# Replacements in a Minibinder Against a Bacterial SET-Domain Methyltransferase

The target was a SET domain-containing protein-lysine N-methyltransferase from Gammaproteobacteria, a type of enzyme that transfers methyl groups to lysine side chains. The binder was a helical minibinder of 64 residues. The complexes were modeled and the binding outcomes predicted from them; nothing was measured.

Target sequence: MHIYRDVELEQGYHFPLEGNFVVAEREEGKGNAIYAANSYRRGEMIARFTGIILPYRTQHTLQLNTNIHLLDLSFVGYLAHSCSPNVFIDMQSFEVWALGDIDAQSALTMDYAATEDVLYRQFRCLCGSPNCRHWVTGRKEQINEQGLTYLQQRGYHG

Starting binder sequence: MKEELQKEVSKLLKEIRKEKIKKAKKSKKINFGLVSEALIKKMDEETLKELIEILKNFLKRVKQ

In silico complex, binder last:
Amino acid sequence: MHIYRDVELEQGYHFPLEGNFVVAEREEGKGNAIYAANSYRRGEMIARFTGIILPYRTQHTLQLNTNIHLLDLSFVGYLAHSCSPNVFIDMQSFEVWALGDIDAQSALTMDYAATEDVLYRQFRCLCGSPNCRHWVTGRKEQINEQGLTYLQQRGYHG
Amino acid sequence: MKEELQKEVSKLLKEIRKEKIKKAKKSKKINFGLVSEALIKKMDEETLKELIEILKNFLKRVKQ
Repeated sequence: MHIYRDVELEQGYHFPLEGNFVVAEREEGKGNAIYAANSYRRGEMIARFTGIILPYRTQHTLQLNTNIHLLDLSFVGYLAHSCSPNVFIDMQSFEVWALGDIDAQSALTMDYAATEDVLYRQFRCLCGSPNCRHWVTGRKEQINEQGLTYLQQRGYHG
Repeated sequence: MKEELQKEVSKLLKEIRKEKIKKAKKSKKINFGLVSEALIKKMDEETLKELIEILKNFLKRVKQ
């Protein structure tokens, strides 16, 4: 059974199956993520997705174009951020692809700056990657005051 | 111009729904709400033009 229960899935191929992707809370303070039950190899298509088109962003939208966003409360709208992500989201084809080998039971992560010009909310990053930006923004906005304060207090200079 | 763009959005949504129904074959119950009519009425011309391009691309993929 596909997790998009109200949608008749005509082709069915690669839409996320119930149980293969689970929303769960990560370690304290890191929020929710999608965990994949299966493993994937680099370059493999993990799943297709769908959603509701909105002319505005929310916490769980992904940007399609300058003023158009896709709301998905079942799958990609819950992907966690990493500064060194393990998935690529193709917003033109509505496909999720593995950027590297992904072990079973791993959190799926994307770089929010790869899709979002402006985030619904900027936030501190706890991804732990060597290239961690420590504060996450969209690709076309400046760090807000909360971010500047956070980076200054932690000794990060931008 | 805005009304013409809104009509084109509605036409594309109808075509997408029609194609999905043809490919489903097993169910006439299609709950695919890409965008509501109420939201389309609130969109400005630039946003409507963007939506039209997105829907054209989506329609191409549904037909494949």

The site combined target loops around Asp6–Phe15, Phe49–Gly51 and Met91–Ser93 with strand residues that included Ile53, Ile68 and Phe94. It offered greasy surface, exposed backbone and a few charges: Asp6, Glu8, Glu10 and Glu95 were acidic, Arg48 basic. In the starting model, binder Leu34 paired with target Ile53 backbone to backbone, while binder Glu50 hydrogen-bonded to target Asn67. Each step below was built on the template, meaning the best design up to that point.

## 1. L39A and T47A

Modeling suggested that, upon L39A and T47A together, the binder gained a great deal of affinity for the target, and both replacements entered the template. Leu39, on the second helix, had packed against target Pro55, and Thr47, on the third, against target Asn67 and Ile68. Both alanines made only slight contact. The binder settled into a shifted pose in which its Met43 and Glu50 reached target Ile68. Smaller side chains may have allowed this closer fit, but the pair was not separated, so neither replacement can be credited alone.

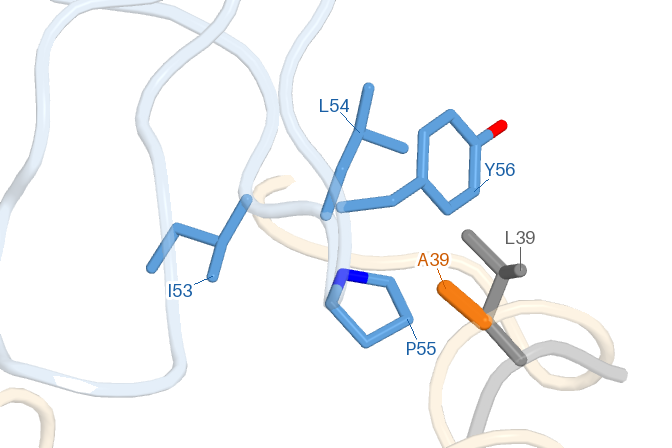
Close-up of L39A, with the old side chain in gray, the new one in orange, and target residues Ile53, Leu54, Pro55 and Tyr56 in blue. Throughout, dashed lines are the polar contacts of just the one model drawn; the text goes by what most predictions agree on, which may be fewer bonds.

## 2. V35I and A47T

Predicted binding after V35I and A47T was weaker, and the template was kept. In the binder loop before the second helix, Ile35 still packed against target Ile53, as Val35 had. Thr47, a return to the original residue, regained fuller contact with target Asn67. The pose moved again, however, and binder Met43 and Leu51 lost their contacts with target Ile68 and Ile53. These losses may account for the result, though the share of each replacement remained unknown.

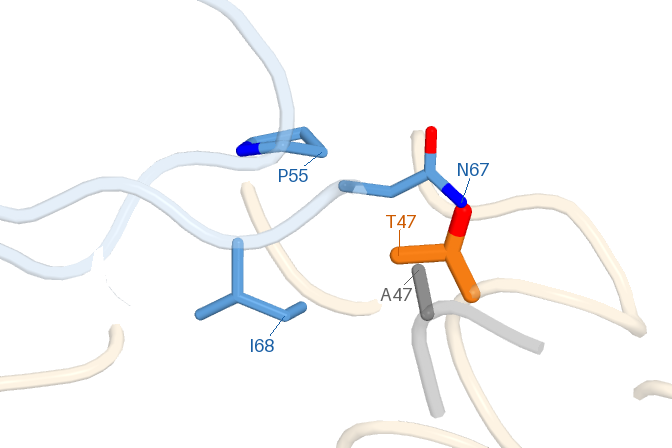
Close-up of A47T, with target residues Pro55, Asn67 and Ile68.

## 3. L51Q

Once the L51Q variant was considered, binding of the binder to the target was predicted to decrease sharply relative to the template, which stayed as it was. Leu51, on the third helix, had packed against target Ile53. With glutamine there, the model no longer gave a dependable placement. The likely reason is polarity: an uncharged but polar side chain is a poor partner for isoleucine.

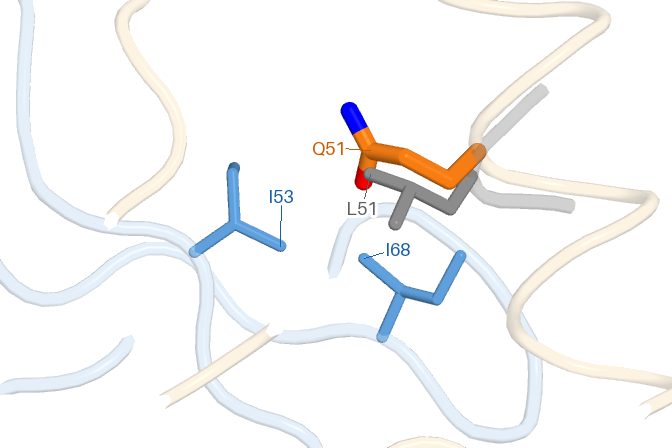
Close-up of L51Q, with target residues Ile53 and Ile68.

## 4. K26R

Modeling suggested that, upon K26R, the binder roughly retained its affinity for the target. The replacement was not carried forward. Position 26 lay in the loop after the first helix and had no lasting contact with the target, either as lysine or as arginine. Since the positive charge was also preserved, little change would be expected.

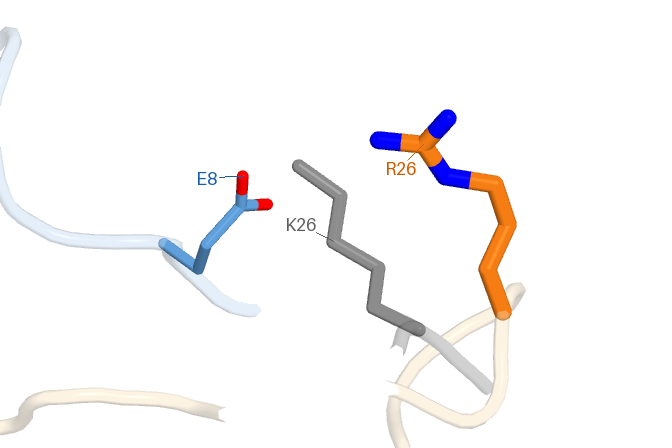
Close-up of K26R, with the old binder laid onto the new pose and target residue Glu8 shown.

## 5. K20F

Predicted binding after K20F was stronger, and Phe20 joined the template. Lys20, on the first helix, had made only a glancing contact with target Glu10. Phe20 instead packed against target Leu9, Tyr13 and Phe15. Elsewhere, binder Asn31 gained a backbone pairing with target Asp6, and binder Val62 came to rest on target Tyr13. An aromatic side chain probably suited this largely hydrophobic patch better than a charged one.

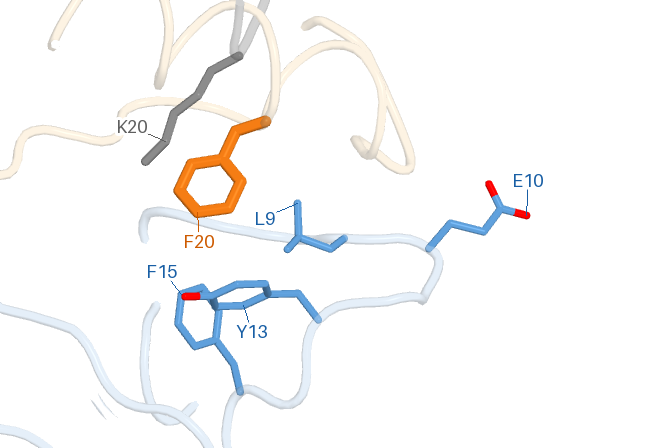
Close-up of K20F, with target residues Leu9, Glu10, Tyr13 and Phe15.

## 6. K25R and F58V

Once the variant carrying K25R and F58V was considered, binding of the binder to the target was predicted to fall far below that of the template, which was retained. Lys25, in the loop after the first helix, had paired through its backbone with target Glu8 and also packed against it. Phe58, on the third helix, had packed against target Phe94. Neither contact could be modeled reliably in the variant. K25R preserved the charge, whereas F58V removed an aromatic ring from an aromatic contact, so the latter is the more suspect; the pair was never separated, however.

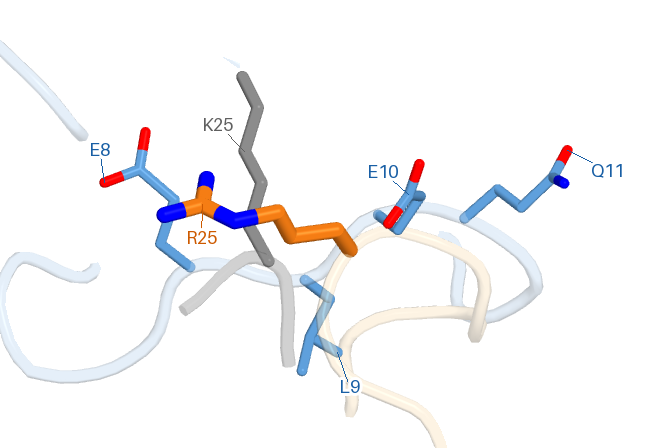
Close-up of K25R, with the variant laid onto the earlier design's pose and target residues Glu8, Leu9, Glu10 and Gln11.

## 7. G33V and L34T

Modeling suggested that, upon G33V and L34T, the binder lost affinity for the target. The template therefore did not change. Both positions lay in the loop running beside target Gly51–Ile53. Val33 gained contacts with target Ile53 and Phe94 and a backbone hydrogen bond to Thr50, while Thr34 kept the backbone pairing with Ile53 and added one with Gly51. At the other end of the interface, binder Phe20 came away from target Tyr13, and binder Asn31 lost its pairing with target Asp6. The local gains apparently did not offset these losses.

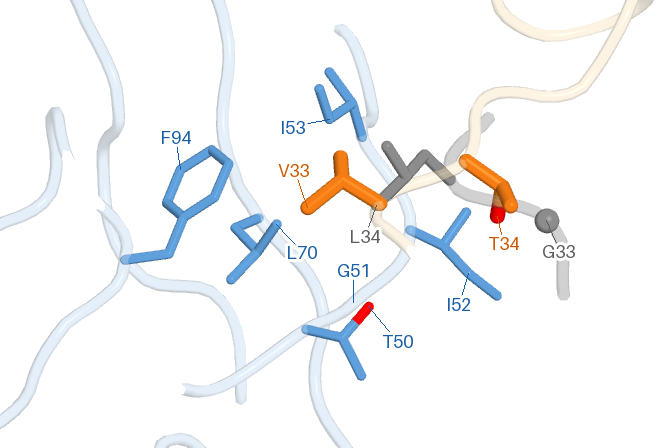
Close-up of L34T and G33V, with target residues Thr50, Gly51, Ile52, Ile53, Leu70 and Phe94.

## 8. F32G

Predicted binding after F32G was much weaker, and Phe32 stayed in the template. This loop residue had packed against target Val7 and Thr50. Glycine has no side chain with which to replace that contact, and the complex could not be modeled with confidence. Loss of the hydrophobic ring is the simplest explanation.

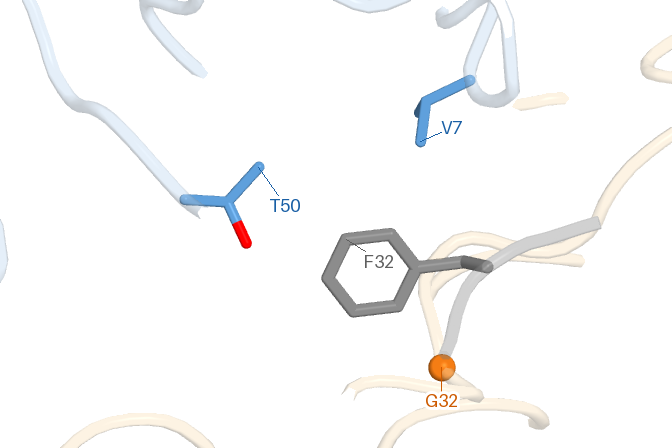
Close-up of F32G, with the variant laid onto the earlier design's pose and target residues Val7 and Thr50.

## 9. K28E and G33V

Once the K28E and G33V variant was considered, binding of the binder to the target was expected to stay about level with the template. Neither replacement was adopted. Position 28, in the loop after the first helix, had no steady target contact before or after its charge was reversed. Val33 packed against target Ile52, where Gly33 had made slight contact, while binder Phe20 lost target Phe15. This small exchange may have balanced out.

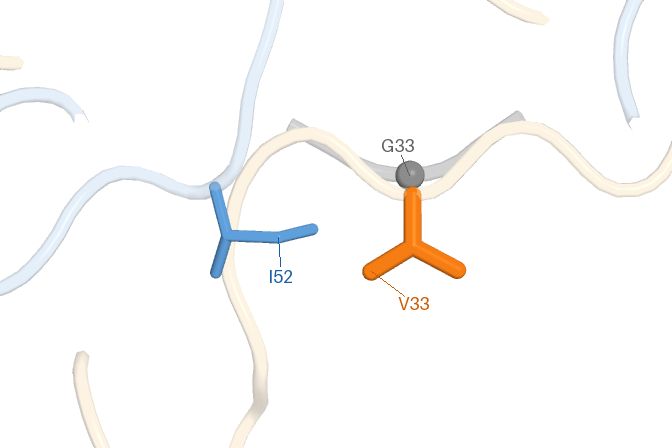
Close-up of G33V, with target residue Ile52.

## 10. K28E and L34T

Modeling suggested that, upon K28E and L34T, the binder lost much of its affinity for the target, so the template was unaltered. Glu28 again had no steady contact, and Thr34 kept its backbone pairing with target Ile53 while gaining one with Gly51. The pose shifted. Binder Lys23 formed a salt bridge with target Glu10, but binder Phe20, Asn31 and Phe32 lost contacts with target Phe15, Asp6 and Val7 respectively. The new salt bridge evidently did not compensate in the prediction.

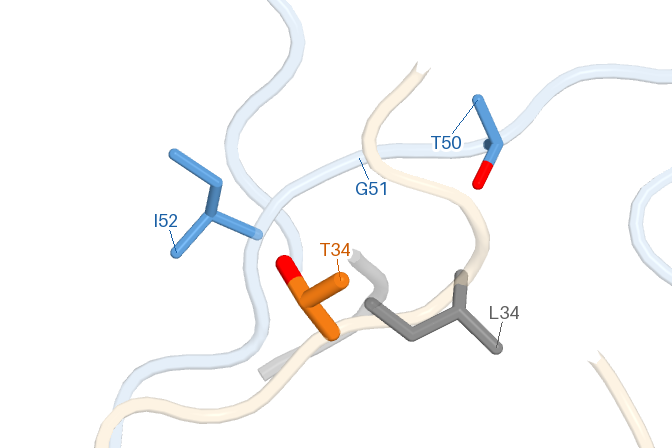
Close-up of L34T, with target residues Thr50, Gly51 and Ile52.

## 11. L34T

Predicted binding after L34T alone was much weaker, and Leu34 was kept. The backbone pairing between position 34 and target Ile53 survived, so its loss cannot be the cause. Binder Phe20 and Asn31 again lost target Phe15 and Asp6, and binder Glu50 no longer packed against target Ile68. Threonine is smaller and more polar than leucine, which may have mattered, but the direct contacts at this position do not explain the size of the effect.

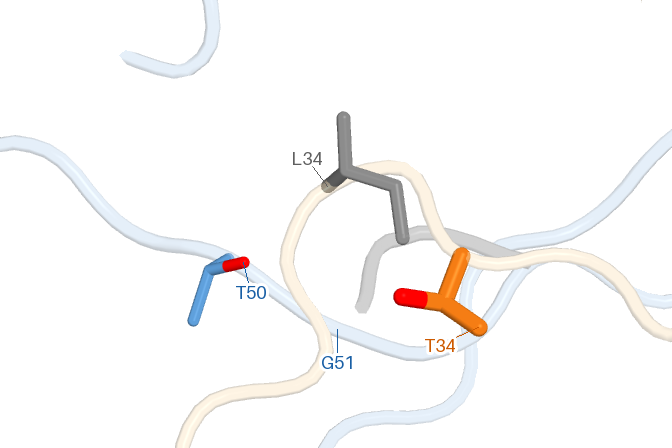
Close-up of L34T, with target residues Thr50 and Gly51.

## 12. A39R

Once the A39R variant was considered, binding of the binder to the target was predicted to decrease greatly relative to the template, which kept Ala39. This alanine, on the second helix, lay lightly against target Ile53 and Pro55. No trustworthy placement was obtained for arginine. A long, charged side chain was probably ill suited to these nonpolar neighbors.

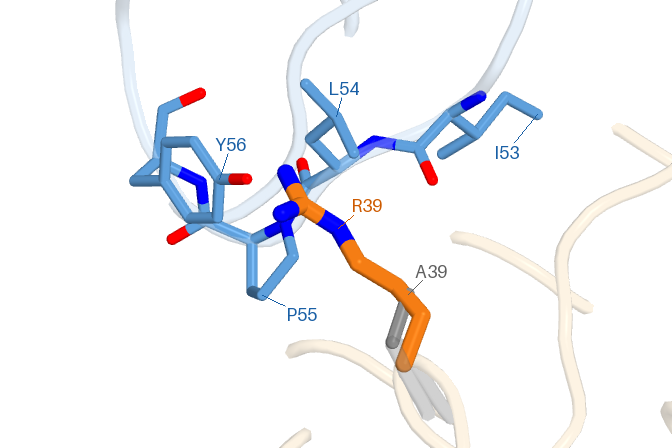
Close-up of A39R, with the variant laid onto the earlier design's pose and target residues Ile53, Leu54, Pro55 and Tyr56.

## 13. I54H

Modeling suggested that, upon I54H, the binder lost affinity for the target, and Ile54 remained in the template. On the third helix, Ile54 had packed against target Gln92 and Phe94. His54 kept Phe94 but exchanged Gln92 for Leu64. Contacts made by binder Phe20, Asn31 and Val62 with target Phe15, Asp6 and Tyr13 also disappeared. The more polar histidine may have fitted this mostly hydrophobic area less well.

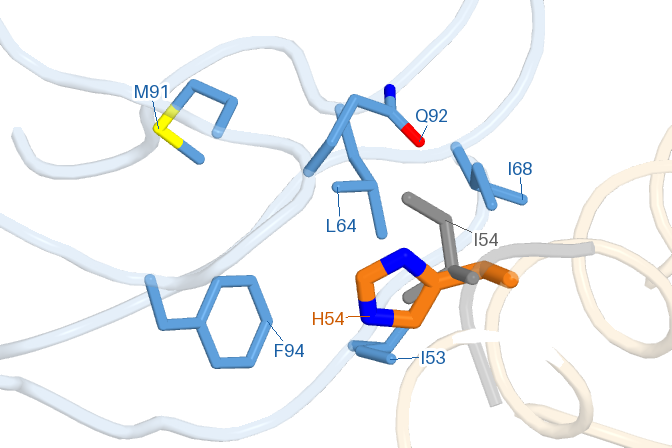
Close-up of I54H, with target residues Ile53, Leu64, Ile68, Met91, Gln92 and Phe94.

## 14. E46K

Predicted binding after E46K was much weaker, and the template was left intact. Glu46, near the start of the third helix, had only brushed target Asn67, and Lys46 gave no reliable pose. The replacement reversed a charge, but so slight an original contact does not explain so large a predicted loss.

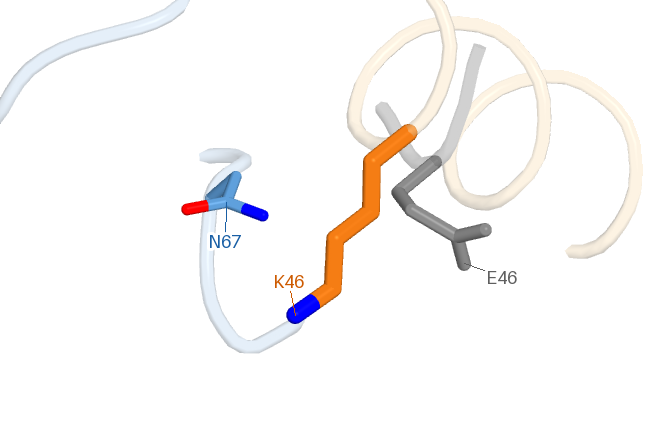
Close-up of E46K, with target residue Asn67.

## 15. A39W

Once the A39W variant was considered, binding of the binder to the target was predicted to drop steeply relative to the template, and Ala39 was again retained. Unlike arginine, tryptophan is largely hydrophobic, yet it too left the complex without a credible model beside target Ile53 and Pro55. Bulk is therefore a plausible problem at this position.

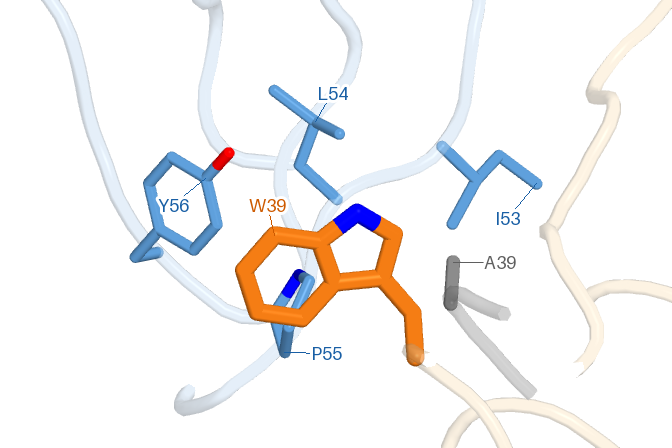
Close-up of A39W, with target residues Ile53, Leu54, Pro55 and Tyr56.

## 16. F32W and E46K

Modeling suggested that, upon F32W and E46K, the binder lost much of its affinity for the target, and neither replacement was carried forward. Phe32 had packed against target Val7 and Thr50, and Glu46 had lightly touched Asn67. Neither new side chain could be placed securely. Because E46K alone had been predicted to be just as harmful in kind, this variant says little about tryptophan at position 32.

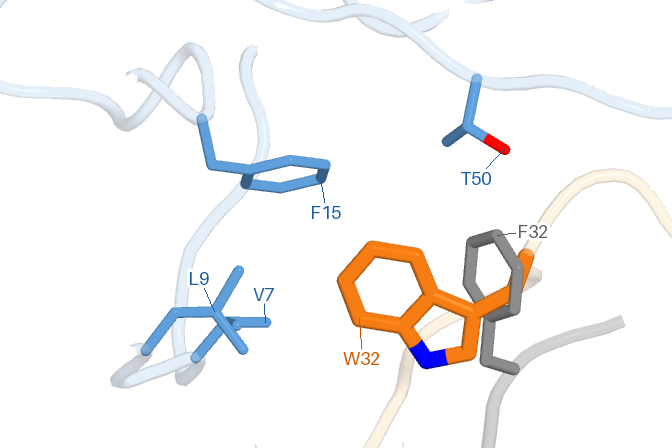
Close-up of F32W, with target residues Val7, Leu9, Phe15 and Thr50.

## 17. F32V

Predicted binding after F32V was much weaker, and the template held. Valine is hydrophobic, but it is smaller than phenylalanine and has no ring. The model did not settle on a convincing arrangement against target Val7 and Thr50. Hydrophobic character alone thus seemed insufficient at position 32.

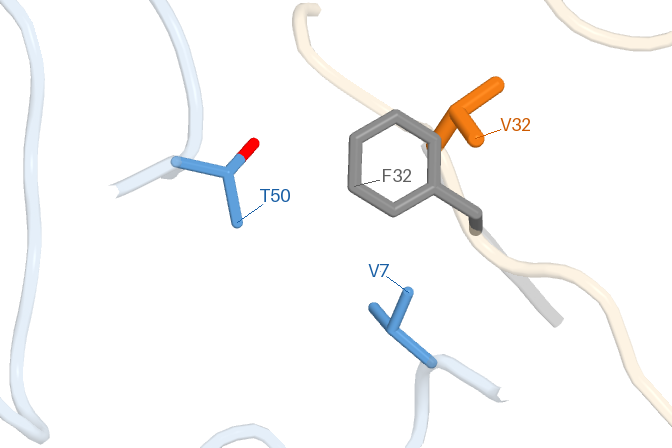
Close-up of F32V, with target residues Val7 and Thr50.

## 18. E50Y

Once the E50Y variant was considered, binding of the binder to the target was expected to decrease severely relative to the template, which retained Glu50. From the third helix, the Glu50 side chain had hydrogen-bonded to both the side chain and the backbone of target Asn67, and had packed against Asn65, Thr66 and Ile68. No dependable pose was found with tyrosine. Its bulkier, uncharged side chain probably could not reproduce these polar contacts.

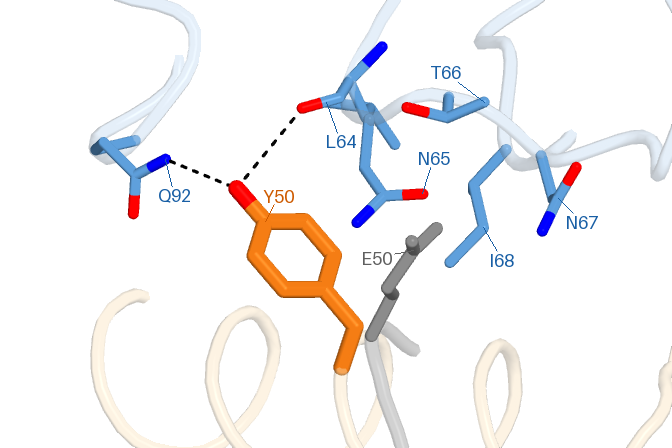
Close-up of E50Y, with target residues Leu64, Asn65, Thr66, Asn67, Ile68 and Gln92.

## 19. I30R and A47I

Modeling suggested that, upon I30R and A47I, the binder lost much of its affinity for the target, and the template stood. Loop residue Ile30 had made light contact with target Asp6, Val7 and Glu8, and Ala47 with target Asn67 and Ile68. Arginine could in principle have attracted the two acidic residues, but the variant gave no firm model. The separate effects of the two replacements remained unresolved.

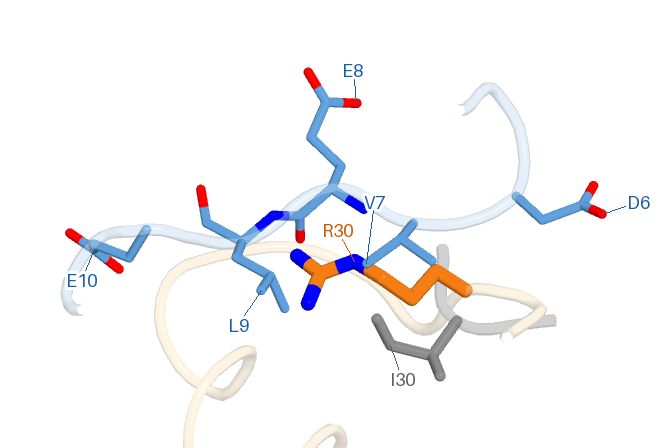
Close-up of I30R, with the variant laid onto the earlier design's pose and target residues Asp6, Val7, Glu8, Leu9 and Glu10.

## The final design

The best design overall was the template from step 5, which carried L39A, T47A and K20F. Its predicted binding was far stronger than that of the starting design.

Final binder sequence: MKEELQKEVSKLLKEIRKEFIKKAKKSKKINFGLVSEAAIKKMDEEALKELIEILKNFLKRVKQ

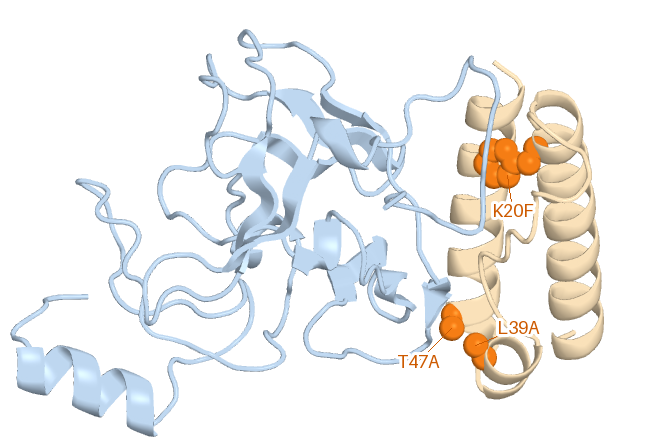
The whole final complex, with the target in pale blue, the binder in pale orange, and the side chains that differ from the start as orange spheres.

## What this target wants from a binder

The predictions favored an aromatic residue at position 20, against target Leu9, Tyr13 and Phe15. They also favored phenylalanine at 32, where glycine and valine each fared far worse; tryptophan was tried only alongside E46K. Leucine at 51 and isoleucine at 54 suited the hydrophobic surface near target Ile53 and Phe94 better than the polar residues tried. Phe58 is probably worth keeping as well, although its replacement was never tested alone.

Glu50 appeared to be the main polar anchor, through target Asn67. Glu46 was also worth keeping, for reasons the contacts left unclear. The loop backbone mattered too, with binder Lys25, Asn31 and Leu34 pairing with target Glu8, Asp6 and Ile53. Leucine was preferred to threonine at 34, even though that pairing survived the change.

At position 39 the predictions favored small alanine and disfavored arginine and tryptophan. Alanine at 47 belonged to the best design, but every change there was paired with another, so that preference is tentative. Positions 26 and 28 appeared tolerant, and valine at 33 was neutral when paired with K28E. Overall, the predictions advise against polar residues on the hydrophobic contacts, bulk at position 39, and the loss of Glu50.